# Nanobody substitutions against a trigger factor domain

The target is the FKBP-type PPIase domain of trigger factor from Bdellovibrio bacteriovorus.

Target sequence: GDIAVINFEGFMGGAPLENGSGTDHHLELGAKQFIEGFEDGIVGMKKGETKTLSLKFPDPYHSAELAGKPVEFKVTLNQIKAKVLP

Starting nanobody, numbered sequentially along the chain: QVQLQESGGGLVQAGGSLRLSCTVSGRISSPNIMGWFRQAAGKGREFVAAMNWGDGSTYHTDSVKGRFTISKDSAKNTMYLQMNSLKPEDTAVYYCAHLHLFARGLTPLSVINWGQGTQVTVSS

The two are predicted to dock like this:
């Protein structure tokens, strides 16, 4: 339900993923938009906090290059917003 | 904030062609997948085609492969869907969609932003 406004950067094998970052991205918690574990890793973060998440891309995945591979995300929580439903 | 506007829908006879456009307002400089979904009457939205905005990689659902081609014009910040050899079963509202590179899958649940939709009707 709630919206997390985040900055993030993805790393594989210690190297930044090309085009693997985002700034002020609005992520709806519970919508399952990103790979599994991403939202769960944000639960409990405080505004302004930075956390590293260790996740794995799904297998199968639409990107064969990424399928099943480990990835780390450095995530900063900028803001939490309540989702307004009509 | 990213806003998406579709155009180019209409009525066409089976075997015909249409070209849909999706104009992107706002900045999509982050790693992004842009794509097309469609929704036939009484059904859920289903994936049609997508492209990785950065490297140009494309993905198509099996039923449109070889008939539909996704492309972009980066200077106009516009994505296109060229639909050839249209069939009545292609009749649907077509939606432009924005997904992140790390989307869980090419499914409606992973879509960050939707366009308003454009109707495509293919008559027999």
């Amino acid at each position: 339900g709630d919206i997390a406004v985040i900055n993030f950067e993805g790393f594989m094998g210690g190297a930044p993923l090309e085009n693997g970052s985002g700034t002020d991205h609005h992520l709806e918690l519970g919508a399952k938009q990103f790979i599994e574990g991403f939202e769960d890793g944000i639960v409990g973060m405080k505004k302004g906090e930075t956390k590293t998440l260790s996740l794995k891309f799904p297998d199968p995945y639409h990107s064969a290059e990424l399928a099943g591979k480990p990835v780390e995300f450095k995530v900063t929580l900028n803001q939490i917003k309540a989702k307004v439903l009509p | 904030q990213v806003q998406l506007q579709e155009s180019g829908g209409g009525l066409v006879q089976a075997g015909g062609s249409l070209r849909l456009s999706c104009t992107v307002s706002g900045r999509i400089s982050s790693p992004n997948i842009m794509g097309w979904f469609r929704q036939a009457a009484g059904k859920g939205r289903e994936f049609v085609a997508a492209m990785n905005w950065g490297d140009g990689s494309t993905y198509h659902t099996d039923s449109v492969k070889g008939r539909f081609t996704i492309s972009k014009d980066s200077a106009k910040n516009t994505m296109y869907l060229q639909m050839n050899s249209l069939k009545p079963e292609d009749t649907a509202v077509y939606y432009c969609a924005h997904l992140h590179l790390f989307a869980r899958g090419l499914t409606p649940l992973s879509v960050i932003n939707w366009g308003q939709g454009t109707q495509v009707t293919v008559s027999s």

All structures and binding effects here are model predictions, and experiments might show otherwise.

## 1. F102Y

What does F102Y in the binder's CDR3 do?

Prediction: It is predicted to be neutral. Neither version has a reliable pose, so the added hydroxyl has no identifiable partner. The starting design remains the template, the best design so far and the basis of each mutant.

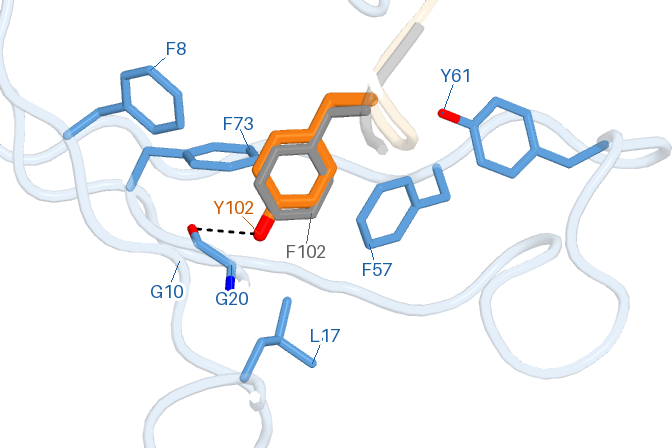
F102Y with target F8, F57 and F73; close-ups show old side chains in gray, new ones in orange and target residues in blue. Only one of the repeated predictions is pictured each time, with dashes for its possible hydrogen bonds; the discussion ignores those that don't recur across predictions.

## 2. G54A

How does G54A in CDR2 fare?

Prediction: Binding is predicted to be essentially unchanged. The added methyl leaves A54 only grazing target N19, and the template stays.

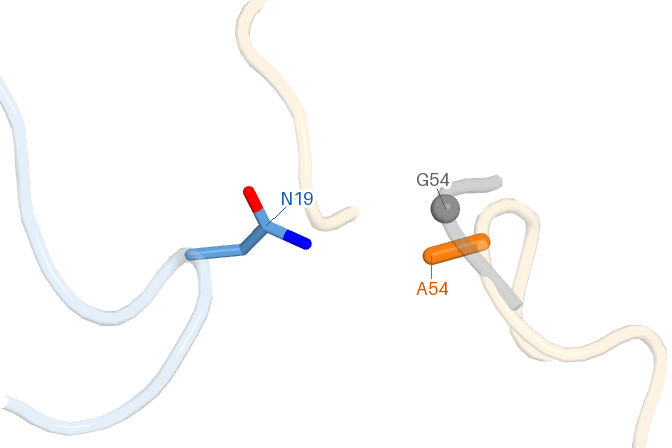
G54A with target N19.

## 3. I33V, L109E, I112P

What happens with I33V in CDR1 plus L109E and I112P in CDR3?

Prediction: The combination is predicted to be neutral and is not kept. Placement remains uncertain after these hydrophobic side chains are replaced, so there are no contacts to interpret.

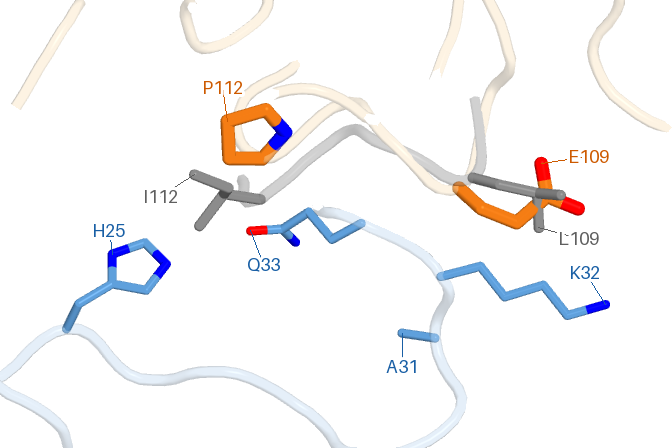
L109E and I112P with target H25, A31, K32 and Q33.

## 4. N32E

What follows from N32E in CDR1?

Prediction: It is predicted to improve binding, and this mutant becomes the template. A credible pose emerges, with binder F102 against target F8, L17, G20, F57 and F73. E32 itself has no stable partner, so its contacts do not explain the gain.

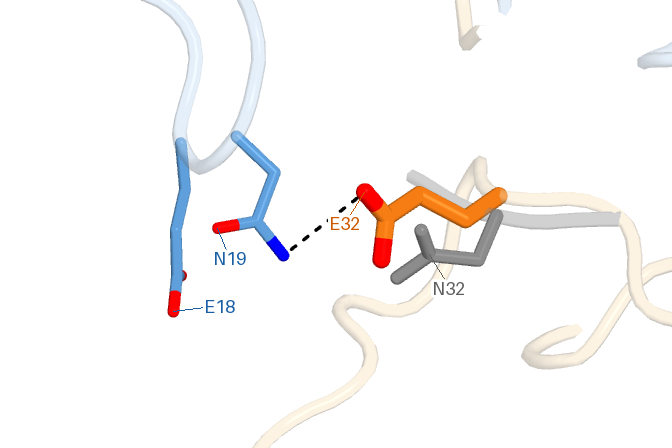
N32E, superimposed, with target E18 and N19.

## 5. E32S, I33D, L109G

How do E32S and I33D in CDR1 fare with L109G in CDR3?

Prediction: They are predicted to impair binding severely and are discarded. In the template, binder I33 rests against target H62 and binder L109 brushes target A31 and Q33. The mutant removes both side chains along with the helpful glutamate and has no dependable pose. Any of these changes could be responsible.

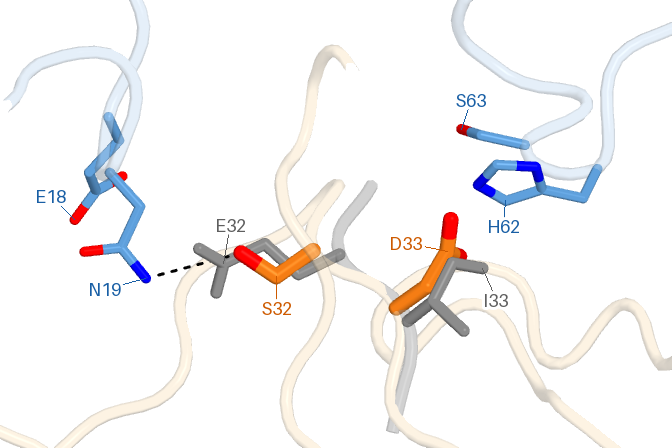
I33D and E32S with target E18, N19, H62 and S63.

## 6. L109M

What does L109M in CDR3 do?

Prediction: It is predicted to be deleterious, so leucine stays. The pose becomes uncertain, although L109 only skims target A31 and Q33. Such light contact offers little explanation.

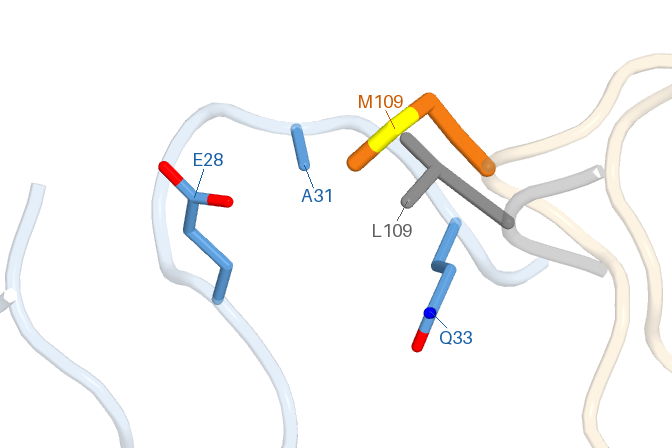
L109M with target E28, A31 and Q33.

## 7. D55N, L101F, R104Y

What about D55N in CDR2 with L101F and R104Y in CDR3?

Prediction: This set is predicted to impair binding and is dropped. In the template, binder D55 has no firm contact, and L101 lightly touches target N19, G20 and Y61. Binder R104 lies against target K32 and E36, despite sharing the lysine's charge, and hydrogen-bonds to the backbone of Q33 and F34. Replacing it may be why no clear pose survives, but that substitution is not isolated.

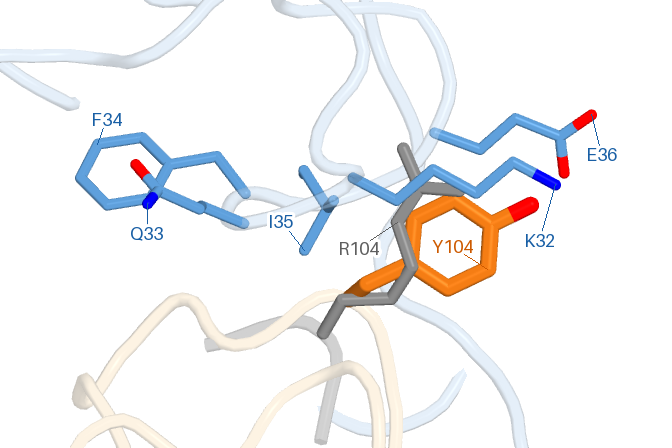
R104Y with target K32, Q33, F34, I35 and E36.

## 8. R27Y

How does R27Y in CDR1 affect the design?

Prediction: It is predicted to be deleterious, and arginine is retained. R27 has no consistent target contact in the template, so the contacts do not reveal why tyrosine unsettles the pose.

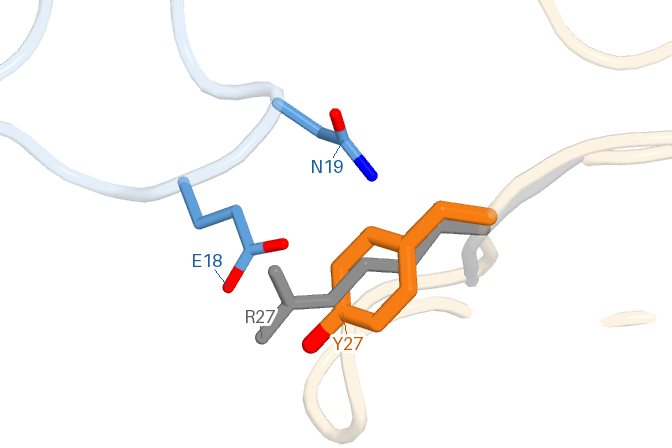
R27Y, superimposed, with target E18 and N19.

## 9. E32D

What is the effect of E32D in CDR1?

Prediction: It is predicted to impair binding, leaving the template in place. Aspartate keeps the charge, yet the pose is no longer reliable. Glutamate's extra length may matter, though it has no lasting contact to confirm this.

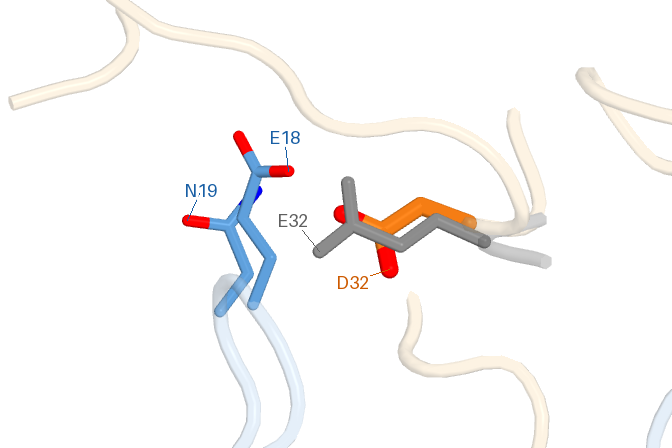
E32D, superimposed, with target E18 and N19.

## 10. R27N, I33S, N52H

What do R27N and I33S in CDR1 do alongside N52H in CDR2?

Prediction: Together they are predicted to be neutral and are not adopted. Binder N27 gains hydrogen bonds to target E18 and N19, and binder S33 trades packing for hydrogen bonds with target H62. Binder H52 reaches target S63 and E65, while binder Y59 bonds to the backbone of target Y61. New polar contacts need not pay, perhaps because they replace bonds to water.

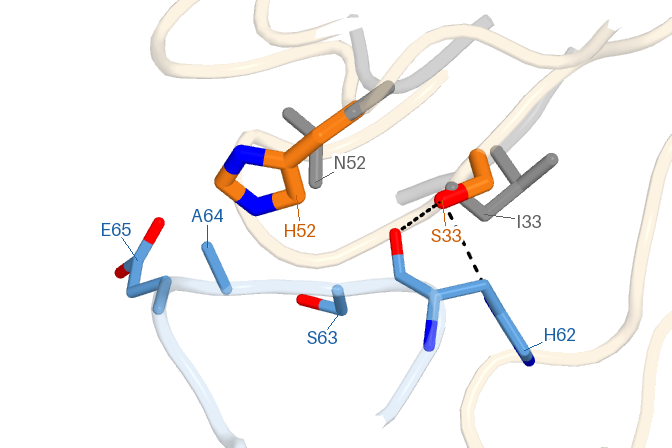
N52H and I33S with target H62, S63, A64 and E65.

## 11. F102Y

How does F102Y in CDR3 fare on the current template?

Prediction: Here it is predicted to be beneficial, and it is carried forward. Tyrosine keeps the packing against target F8, L17, G20, F57 and F73 and the backbone bond to I35. It adds contact with F34 and a hydrogen bond to the G20 backbone. The same substitution is neutral in mutant 1, suggesting that the hydroxyl helps only once the ring is seated.

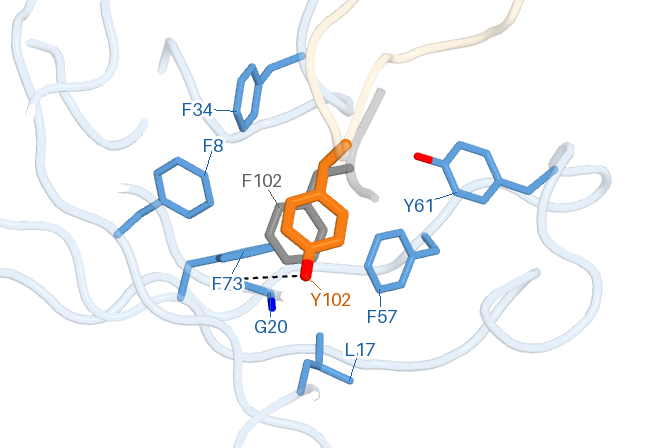
F102Y with target F8, L17, G20, F34, F57 and F73.

## 12. I33T, S57R, I112S

What results from I33T in CDR1, S57R in CDR2 and I112S in CDR3?

Prediction: The set is predicted to improve binding and becomes the template. Where isoleucine only grazes target H62, binder T33 both packs and hydrogen-bonds, as suits a small side chain with a methyl and a hydroxyl. Binder R57 brushes target Y61 and A64, and position 112 loses its faint contact with target Q33.

The pose also shifts: binder H100 leaves target H25, while binder R27 gains a salt bridge to target E18 and a backbone bond to N19. No substitution can be credited alone.

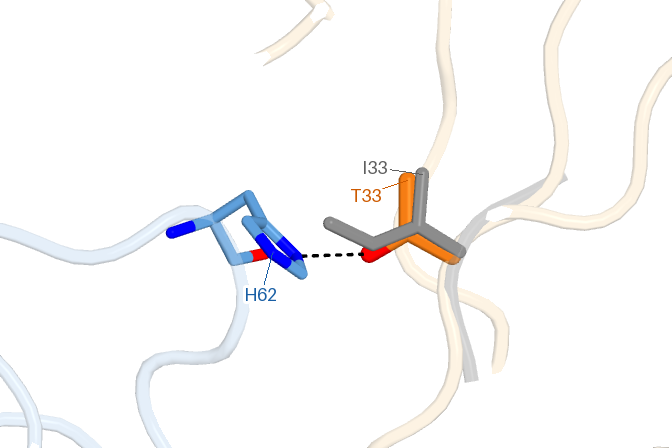
I33T, superimposed, with target H62.

## 13. A103H

What does A103H in CDR3 do?

Prediction: It is predicted to be deleterious, so alanine stays. The backbone of binder A103 bonds to target Y61 and H62. Histidine keeps the Y61 bond and engages H62 through its side chain, and binder R57 and L101 also gain bonds to H62. However, binder P31, D55 and H100 lose contact with target S63, A64 and F8, respectively. The larger ring probably displaces the surrounding loops.

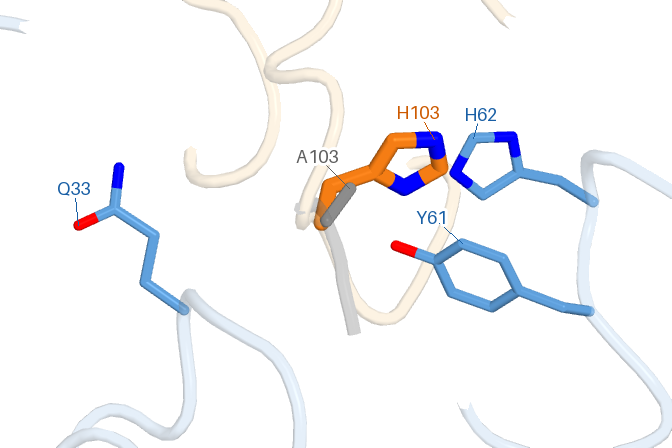
A103H with target Q33, Y61 and H62.

## 14. R27G, Y102N, L109I

How does R27G in CDR1 fare with Y102N and L109I in CDR3?

Prediction: A large loss of binding is predicted, and the template stands. No trustworthy pose remains. Glycine cannot form the salt bridge to target E18, and binder L109's backbone bond to target Q33 is no longer seen. Asparagine is probably too small and polar for tyrosine's hydrophobic pocket, though the effects cannot be separated.

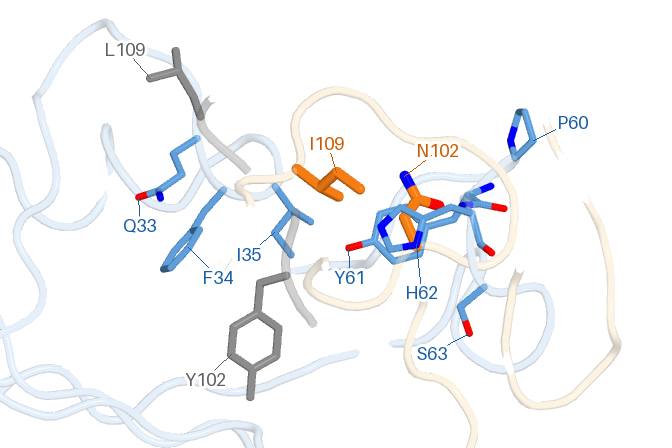
Y102N and L109I, superimposed, with target Q33, F34, I35 and Y61.

## 15. E32D, T33I, Y102F

What happens with E32D and T33I in CDR1 plus Y102F in CDR3?

Prediction: These substitutions are predicted to be strongly deleterious and are rejected. Binder E32 bonds to target N19 in this template, but the shorter D32 does not. I33 retains only packing against target H62. F102 stays in the pocket without touching target L17 or bonding to the G10 and G20 backbones. Binder R27 also loses target E18 and N19, while binder H100 returns to target H25. Conservative changes together appear to dismantle a polar network.

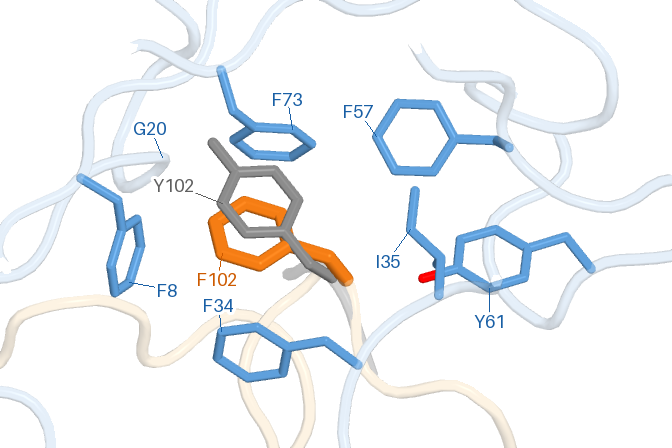
Y102F with target F8, G20, F34, F57 and F73.

## 16. L99I

What is the effect of L99I in CDR3?

Prediction: It is predicted to be neutral, and leucine remains. I99 gains a glancing contact with target H62, while binder A103 and S110 lose bonds to target H62 and Q33. These differences apparently matter little overall.

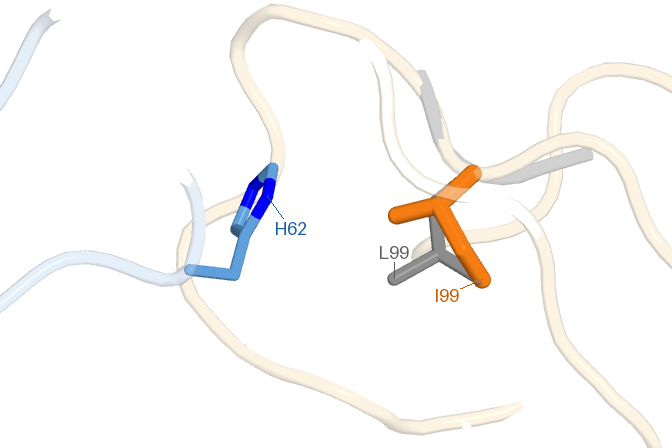
L99I with target H62.

## 17. D55Y, Y102S, R104Y

How does D55Y in CDR2 fare with Y102S and R104Y in CDR3?

Prediction: The combination is predicted to impair binding greatly and is set aside. It has no convincing pose. Binder D55's bond to the target A64 backbone disappears, as do binder R104's contacts along target K32 to E36. Serine offers a hydroxyl but no ring to fill the pocket, a plausible but unisolated cause.

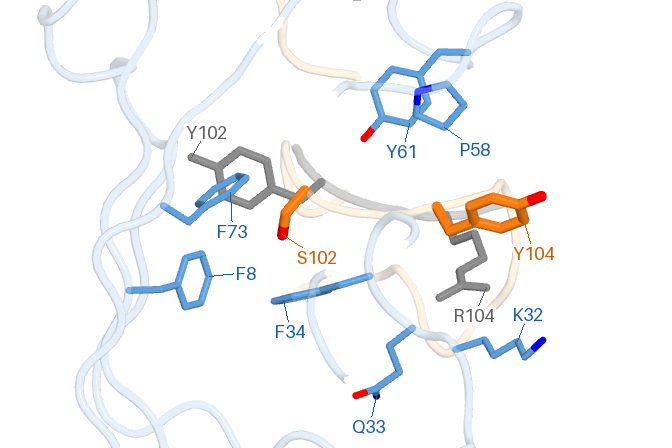
Y102S and R104Y with target F8, K32, Q33, F34 and F73.

## 18. G105T, L109R, S110G

What do G105T, L109R and S110G in CDR3 do?

Prediction: They are predicted to be beneficial and form the new template. Binder R109 keeps the backbone bond to target Q33 and adds packing against A31, plausibly through its long aliphatic stem. Position 110 gives up a bond to the Q33 backbone, and position 105 has no persistent contact before or after. Changes in loop shape could also contribute.

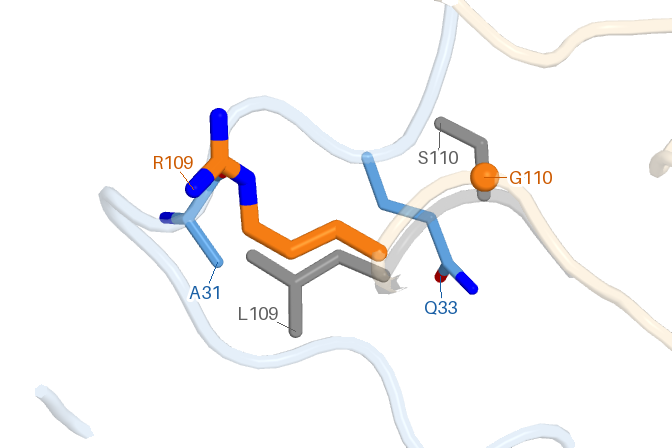
L109R and S110G with target A31 and Q33.

## 19. S29T

How does S29T in CDR1 fare?

Prediction: No appreciable change in binding is predicted, so serine stays. Both residues rest against target E18, and binder R104 loses its packing against target F34 at no evident cost.

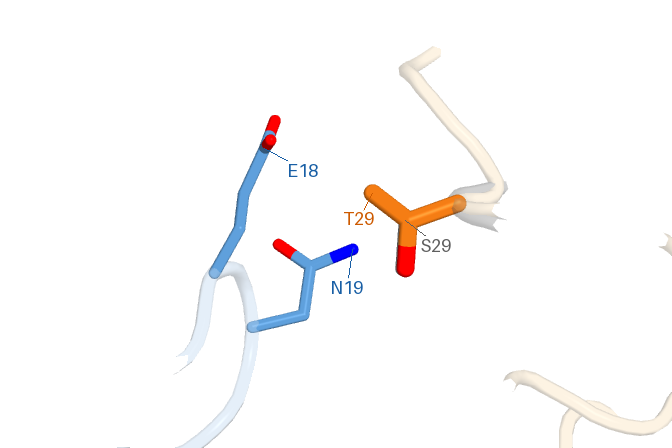
S29T with target E18 and N19.

## What the predictions favor

Mutant 18 is the best design, with a confidently modelled interface and far better predicted binding than the start. It carries N32E, I33T, S57R, F102Y, G105T, L109R, S110G and I112S.

Final sequence: QVQLQESGGGLVQAGGSLRLSCTVSGRISSPETMGWFRQAAGKGREFVAAMNWGDGRTYHTDSVKGRFTISKDSAKNTMYLQMNSLKPEDTAVYYCAHLHLYARTLTPRGVSNWGQGTQVTVSS

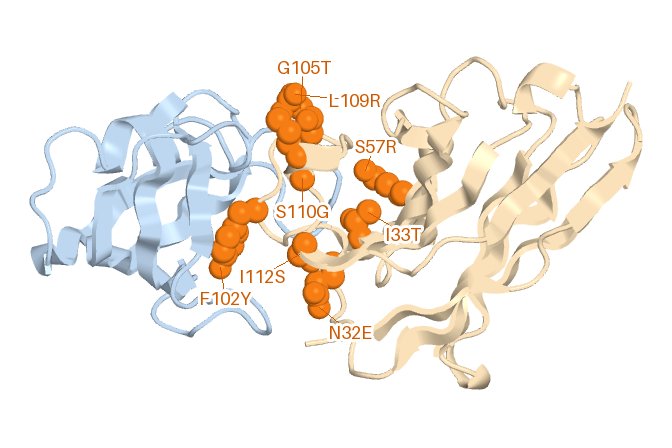
The final complex, with the target pale blue, the binder pale orange and side chains that differ from the start as orange spheres.

The predictions favor tyrosine at binder position 102. Its ring fills the pocket formed by target F8, L17, F34, F57 and F73, and its hydroxyl reaches the G20 backbone. Beside it, hydrophobic L101 covers target L17 and L66, and a small A103 sits by target Y61 and H62. The long arginines at binder 104 and 109 follow the target loop from A31 to E36, combining packing with backbone hydrogen bonds.

The rim favors matched polar groups: binder R27 for target E18, binder E32 for target N19, binder T33 for target H62 and binder D55 for the target A64 backbone. Support for T33, D55, R104 and R109 comes only from contacts and combined substitutions.

The predictions argue against aspartate at binder 32, tyrosine at 27, histidine at 103 and methionine at 109, each on the template tested. Less directly, they argue against small polar residues at 102 and tyrosine at 104.